The target is a Sutterellaceae protein containing a HicB-like antitoxin domain. Its sequence is: MRYPVAVWVENGAYSAEVPDLPGVITEADSIEELETMVQDAASGWMECELDDGRAIPSPTCIENYLSDEDYQDCTWMLVDIDMSKLSDKTERLNICLPSRALRRLDLLAAKSGESRSGFLAKTIYSLNG

The site spans strands and helices and is rich in acidic side chains, with nonpolar patches among them. The binder is a nanobody, which starts as: QWQLVESGGGLVQAGGSLRLSCTASGFTFSDYVMGWYRQTAGNEREWVAFITPRGRTRYADSVKGRFTISRDNAKNTVYLQMNSLKPEDTAVYYCAARRPRYSGGDRGYSYWGQGTPVTVSS

Co-folded model of the target and the binder:
Amino acid sequence: MRYPVAVWVENGAYSAEVPDLPGVITEADSIEELETMVQDAASGWMECELDDGRAIPSPTCIENYLSDEDYQDCTWMLVDIDMSKLSDKTERLNICLPSRALRRLDLLAAKSGESRSGFLAKTIYSLNG
Amino acid sequence: QWQLVESGGGLVQAGGSLRLSCTASGFTFSDYVMGWYRQTAGNEREWVAFITPRGRTRYADSVKGRFTISRDNAKNTVYLQMNSLKPEDTAVYYCAARRPRYSGGDRGYSYWGQGTPVTVSS
């Protein structure tokens, strides 16, 4: 999905906001970084909203913001956010498993050449929800 | 260990004012975008305002002209001055922090406070 992004440039530094995703803000030291920084910030925002069971706002047109005083002195760009690649954040937790289940997990992970956590994540992603 | 502690919530009559504070520790506060969110019972959490490290501010339309966000980097504190309060402003208010740059492994908001309740009576 392509979102309009407001961009400000001062003294070689870049600030960006995504008006349709309230609170998505990022900064970059170069224009080359800026698109990647916006994608990362928006993706993190979207992951939090989805984890909380909320829908992601659809992008609107830049024209909706042209008369908004908050965005009078910005440059506009469009940034594509690939929502199929969300959920790459890693969290640490403690769990309890039966010993037989844990041994089988370690066997299967070893057969796949993967860590315990890597095998679990891959297996979960492959399951229908 | 990071921490965000909100304070300043309470009961106030419609038309009144409150000032919320959120004090941070355990991370470099001056590098973070600070924000306020609110949540009413049975509803989704709603964005209220943010302030960038450089002091750029933004507000939700429902609070523009009534609320002012500010920060004091020397005290690691972000403030929300709430004026002309309405019963519709009744909510639990949450402080949040995020980096303006990708830091790998973090989601959009890295840190959240526990919330401070605000009740606006008619």
């Amino acid at each position: 999905m392509r979102y309009p992004v407001a961009v400000w440039v001062e003294n070689g530094a870049y600030s960006a906001e995504v008006p349709d995703l309230p609170g998505v803000i990022t900064e970059a030291d170069s224009i080359e970084e800026l698109e990647t920084m916006v994608q990362d910030a928006a993706s993190g925002w979207m992951e939090c909203e989805l984890d909380d069971g909320r829908a992601i706002p659809s992008p609107t047109c830049i024209e909706n913001y042209l008369s908004d005083e908050d965005y009078q002195d910005c440059t506009w760009m469009l940034v594509d956010i690939d929502m199929s690649k969300l959920s790459d954040k890693t969290e640490r937790l403690n769990i309890c498993l039966p010993s037989r289940a844990l041994r089988r997990l370690d066997l299967l992970a070893a057969k796949s050449g993967e860590s315990r956590s890597g095998f679990l994540a891959k297996t979960i992603y492959s399951l229908n929800g | 260990q990071w921490q965000l502690v909100e304070s300043g919530g309470g009961l106030v009559q419609a038309g009144g004012s409150l000032r919320l504070s959120c004090t941070a520790s355990g991370f470099t506060f001056s590098d973070y975008v600070m924000g306020w969110y609110r949540q009413t019972a049975g509803n989704e959490r709603e964005w209220v305002a943010f302030i960038t490290p450089r002091g750029r501010t933004r507000y939700a339309d429902s609070v523009k002209g009534r609320f002012t966000i500010s920060r004091d980097n020397a005290k690691n504190t972000v403030y929300l001055q709430m004026n002309s309060l309405k019963p519709e402003d009744t909510a639990v208010y949450y402080c949040a922090a995020r980096r303006p740059r990708y830091s790998g492994g973090d989601r959009g908001y890295s840190y959240w406070g526990q919330g401070t309740p605000v009740t606006v009576s008619s």

Numbering runs sequentially along each chain, not by an antibody scheme. Every structure and outcome here is a computed prediction, not a laboratory measurement. At the start, the binder's CDR2 lies across the target's strands, while CDR3 runs past target I25 and E27 to the helices. Each trial mutates the best design so far, called the parent.

Trial 1 makes D106Y in CDR3, where the aspartate has no lasting contact with the target. The mutant's predicted binding is greatly enhanced, and it becomes the parent. Y106 rests against target C48 and D52 and hydrogen-bonds to D52. Tyrosine probably suits this spot because it offers a packing surface and a hydrogen-bond donor where aspartate offered negative charge.

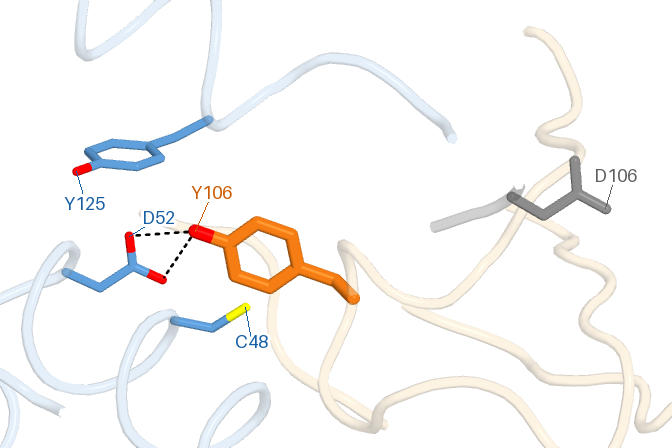
D106Y near target C48, D52 and Y125, with the old binder laid onto the new pose (old side chain gray, new orange, target residues blue). The close-ups each come from a single predicted structure, whose polar contacts are dashed; a bond that most other predictions lack is treated as absent in the text.

Trial 2 makes R54E in CDR2, replacing an arginine that forms a salt bridge with target E10. In its presence, modelled binding appears greatly enhanced, and the mutation is kept. E54 still touches E10, now with like charges close together, so the local contacts do not explain the gain.

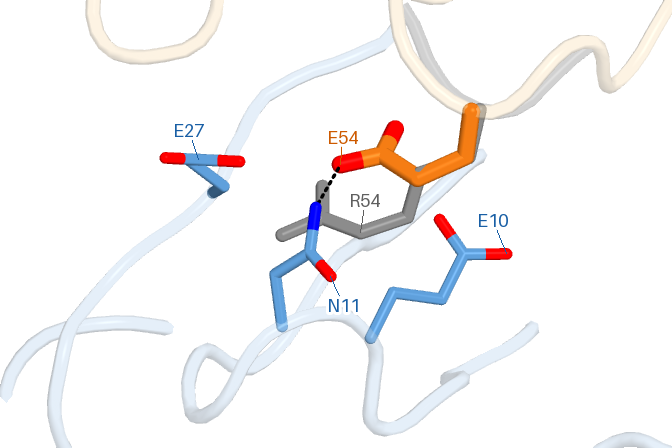
R54E with target E10, N11 and E27.

Trial 3 pairs R98Y and Y109S in CDR3. R98 lies against target I25 and hydrogen-bonds to its backbone, while Y109 has no consistent target partner. With these mutations, the predicted interaction is severely undermined. Y98 keeps the packing without the hydrogen bond, S109 stays out of contact, and binder K64 loses its salt bridge to target D70. Either mutation could be responsible.

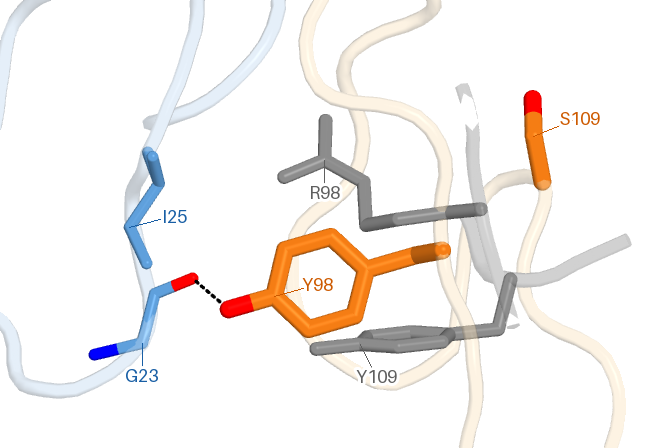
R98Y and Y109S with target G23 and I25.

Trial 4 makes G104R in CDR3, where the glycine grazes target helix residues A41, G44, W45 and C48. If arginine is introduced here, binding is expected to weaken sharply. The binder shifts, and R104 finds no stable partner. There is probably too little room against the helix for a large side chain.

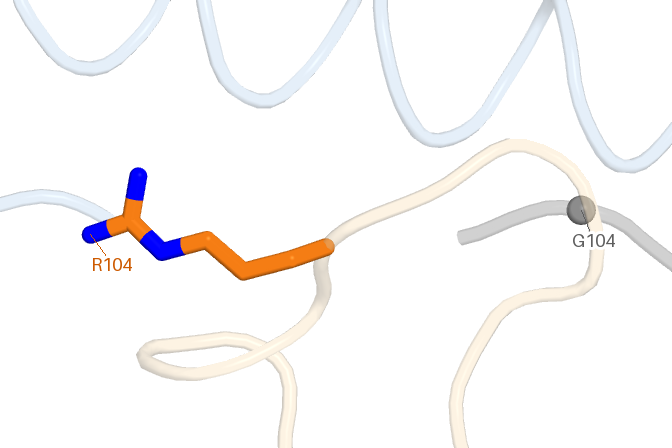
G104R, with the old binder laid onto the new pose and no target residue near enough to draw.

Trial 5 makes R101T in CDR3. The arginine leans on target E27 and forms salt bridges with D29 and E33. Predicted binding under R101T is impaired. Threonine still touches E27, but the salt bridges are gone, suggesting that this acidic patch favors a long, positive side chain.

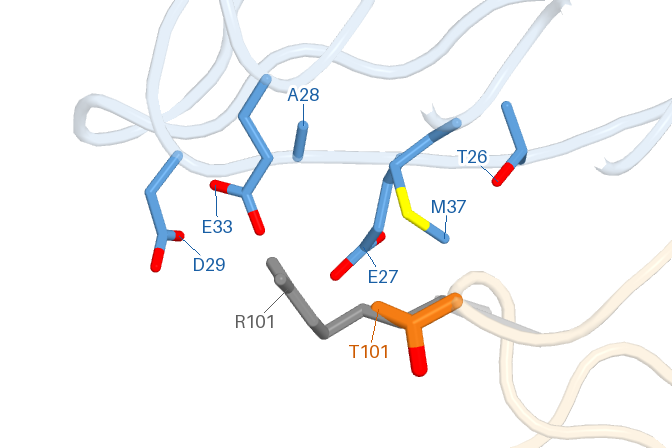
R101T with target residues including E27, D29 and E33.

Trial 6 combines R98I and G105H in CDR3. R98 bonds to the backbone of target I25, and G105 skims the same helix face as G104. The pair yields a binder predicted to grip about as firmly as the parent, which stays in place. I98 only brushes I25, H105 settles against target A41, G44 and W45, and binder Y106 lets go of target D52. Gains and losses may be cancelling.

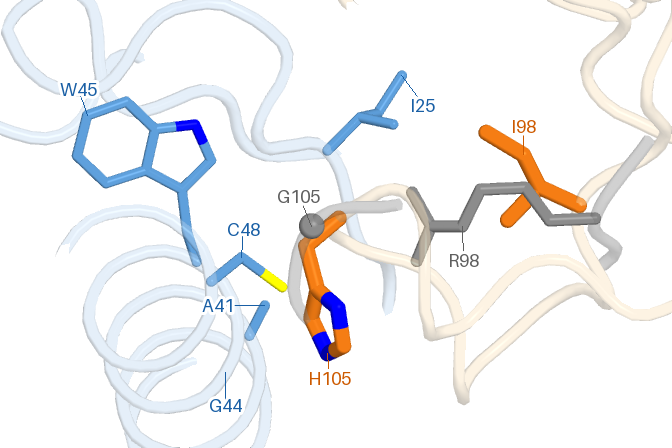
R98I and G105H with target I25, A41, G44, W45 and C48.

Trial 7 makes E54D, shortening the CDR2 glutamate that rests against target E10. This mutant's computed binding is diminished. D54 remains near the like charge of E10 but no longer packs against it, and binder F50 loses contact with target E17. Between these two acids, the extra reach of glutamate seems to matter.

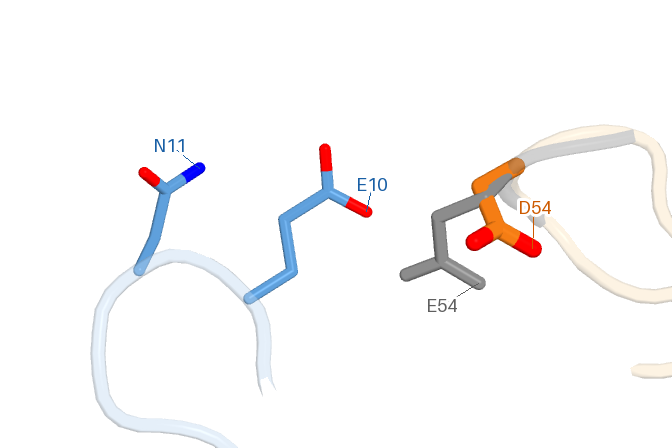
E54D with target E10 and N11.

Trial 8 combines R56Y and R101N. In CDR2, R56 lies against target W8, forms salt bridges with E10 and E17, and hydrogen-bonds to S15. In CDR3, R101 pairs with target D29 and E33. With both mutations present, modelled binding appears greatly diminished. No reliable pose emerges, so new contacts cannot be read. Removing positive charge from two acidic patches is a plausible cause, though the share due to R56Y is unknown.

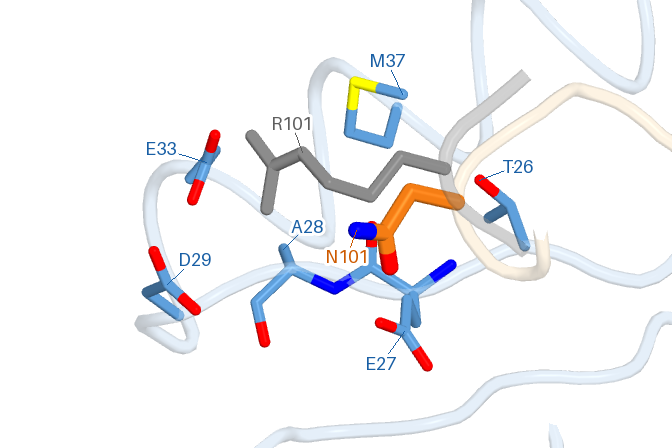
R101N near target E27, D29 and E33, with the variant laid onto the parent's pose.

Trial 9 makes R58Y in CDR2. The arginine touches target W8, forms a salt bridge with E17 and hydrogen-bonds to the backbone of D70. Due to R58Y, the predicted interaction is badly undermined, and the binder's placement becomes uncertain. An aromatic ring apparently cannot stand in for a charged group that links a target strand and loop.

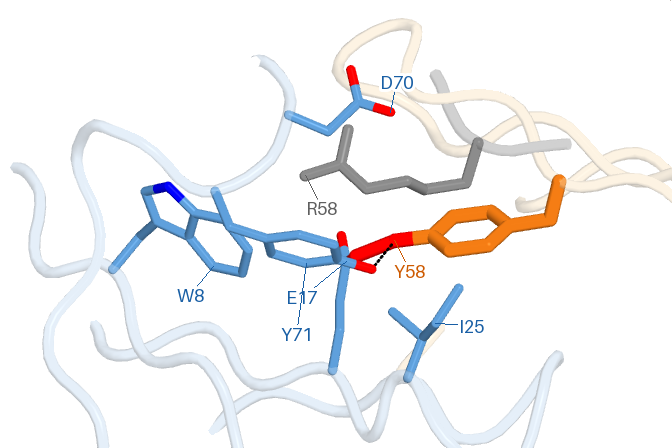
R58Y with target residues including W8, E17 and D70.

Trial 10 makes G104Y, at the CDR3 glycine that lightly touches the target helix. If tyrosine is introduced, binding is expected to weaken. Y104 does contact target W45, but binder Y106 loses its packing against target C48. As with arginine, bulk here probably disturbs the loop's fit, so a new contact need not be a net gain.

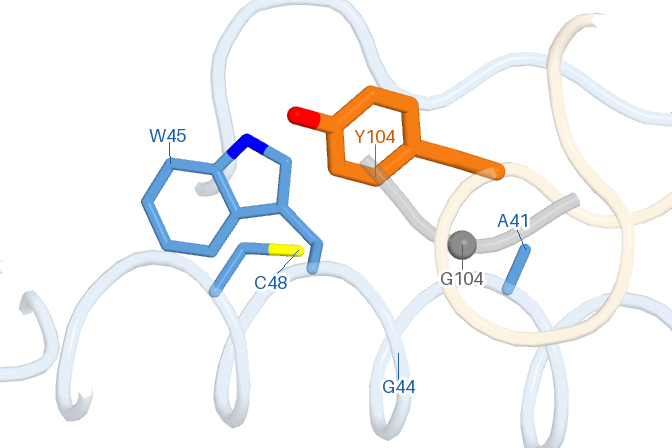
G104Y with target A41, G44, W45 and C48.

Trial 11 pairs R56N in CDR2 with P100Y in CDR3. R56 engages target W8, E10, S15 and E17, while P100 sits against target E27 and shares a backbone hydrogen bond with it. Predicted binding under this pair is severely impaired, and no dependable pose is found. Asparagine lacks arginine's reach and charge, and replacing proline may loosen the loop, but the effects cannot be separated.

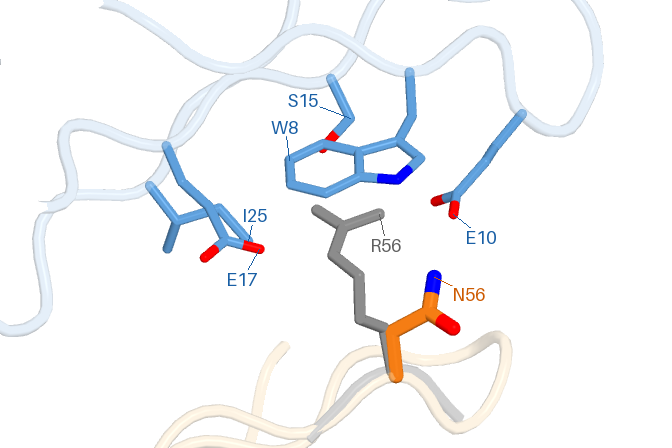
R56N near target W8, E10, S15 and E17, with the variant laid onto the parent's pose.

Trial 12 makes R58D, reversing the charge of the CDR2 residue that links target E17 and D70. It yields a binder predicted to grip far less firmly than the parent, with no trustworthy placement. Aspartate would probably be repelled by these acids, and, like tyrosine, it cannot supply the salt bridge.

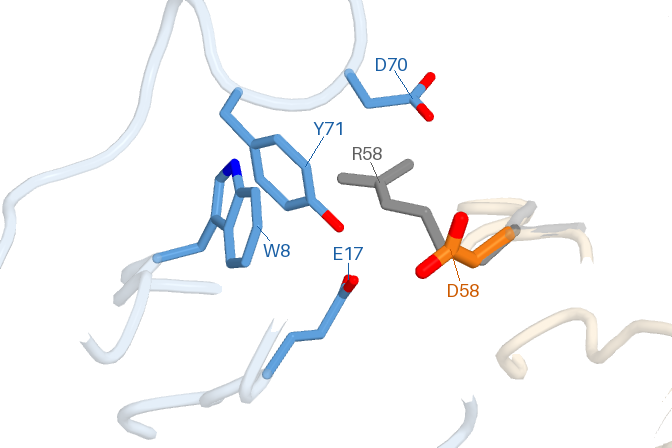
R58D near target W8, E17, D70 and Y71, with the variant laid onto the parent's pose.

Trial 13 makes R107L in CDR3, where the arginine rests on target C48 and forms a salt bridge with D51. The mutant's modelled binding is diminished. L107 makes no lasting contact, the binder moves, and its Y106 loses the hydrogen bond to target D52. Arginine's length and charge likely help hold this end of the loop against the helix.

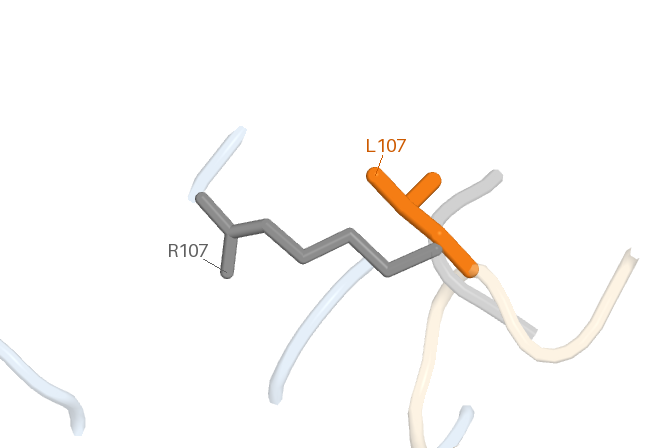
R107L, with the old binder laid onto the new pose and no target residue near enough to draw.

Trial 14 makes Y106I in CDR3, replacing the tyrosine that contacts target C48 and D52. In its presence, computed binding appears diminished. I106 keeps only the C48 contact, and a new salt bridge from binder R107 to target E47 does not make up the difference. Tyrosine's reach and hydroxyl therefore seem to add something beyond nonpolar packing.

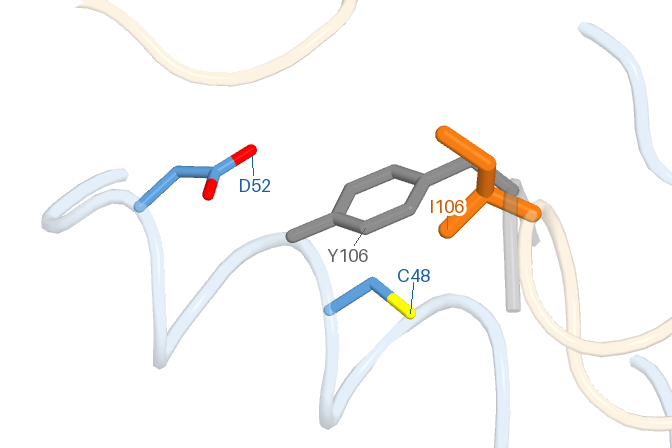
Y106I with target C48 and D52.

Trial 15 combines R98A and S103A in CDR3. R98 hydrogen-bonds to the backbone of target I25, and S103 sits against target A41. With this pair, the predicted interaction is reinforced, and both mutations enter the parent. A98 has no regular target contact, but A103 now makes a backbone-to-backbone hydrogen bond with I25. Binder R101 and Y102 gain packing against target M37, although R101 gives up target D29 and binder P100 loses its backbone bond to target E27. Smaller side chains may let the loop settle differently, but neither mutation can be credited alone.

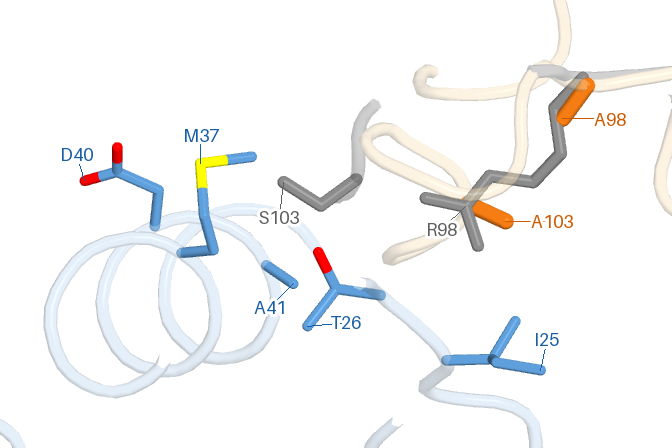
R98A and S103A with target residues including I25, M37 and A41.

Trial 16 combines R58F in CDR2 and R101H in CDR3. R58 links target E17 and D70, while R101 now contacts target T26, E27 and M37 and forms a salt bridge with E33. If both mutations are introduced, binding is expected to weaken sharply. In a shifted pose, F58 lies against target W8, A16, E17 and I25, and H101 retains only M37. Packing apparently cannot replace the lost salt bridges, in line with the single mutations at both positions.

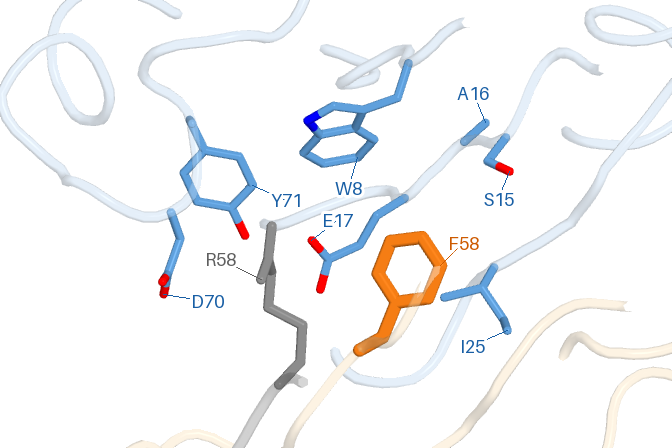
R58F with target residues including W8, A16, E17, I25 and D70.

Trial 17 makes Y109D, at a CDR3 tyrosine with no persistent target contact. Predicted binding under Y109D is severely impaired. D109 has no target partner either, yet binder A103 loses its backbone bond to target I25 and binder Y106 its packing against target D52. Y109 may support the loop's shape from within the binder, which would also fit the outcome of trial 3.

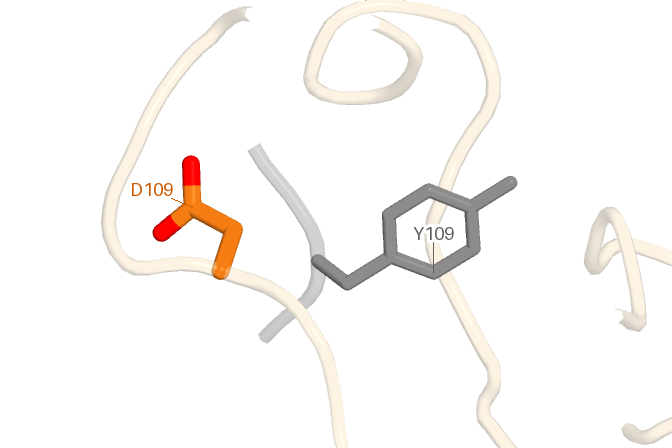
Y109D, with no target residue near enough to draw.

The best design overall comes from trial 15 and carries R54E, R98A, S103A and D106Y. It is predicted to bind far better than the start, through a confidently modelled interface. Its sequence is: QWQLVESGGGLVQAGGSLRLSCTASGFTFSDYVMGWYRQTAGNEREWVAFITPEGRTRYADSVKGRFTISRDNAKNTVYLQMNSLKPEDTAVYYCAAARPRYAGGYRGYSYWGQGTPVTVSS

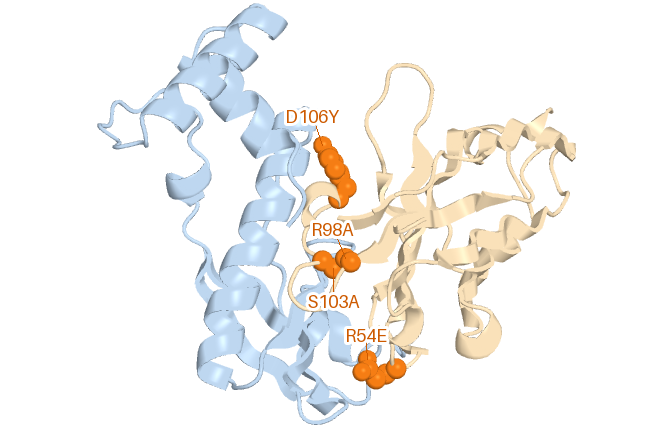
The whole final complex, with the target pale blue, the binder pale orange and side chains that differ from the start as orange spheres.

The predictions favor a binder that meets this target's acids with well-placed arginines: R58 for target E17 and D70, R101 for target E33, and R107 for target D51. Binder R56, facing target E10 and E17, probably belongs with them, though it is never mutated alone. Positive charge is not favored everywhere, since binder position 54 does better with glutamate than with arginine or aspartate. Binder W47 and F50 cover the patch around target P22, G23 and I25, and binder K64 pairs with target D70, but these positions are untested.

In CDR3, the predictions favor tyrosine at 106 for target C48 and D52, glycine at 104 against the helix, alanines together at 98 and 103, and tyrosine at 109 despite its lack of direct contact. They argue against bulk at 104, an acid at 58 or 109, and trading the salt bridges at 58, 101 or 107 for neutral side chains.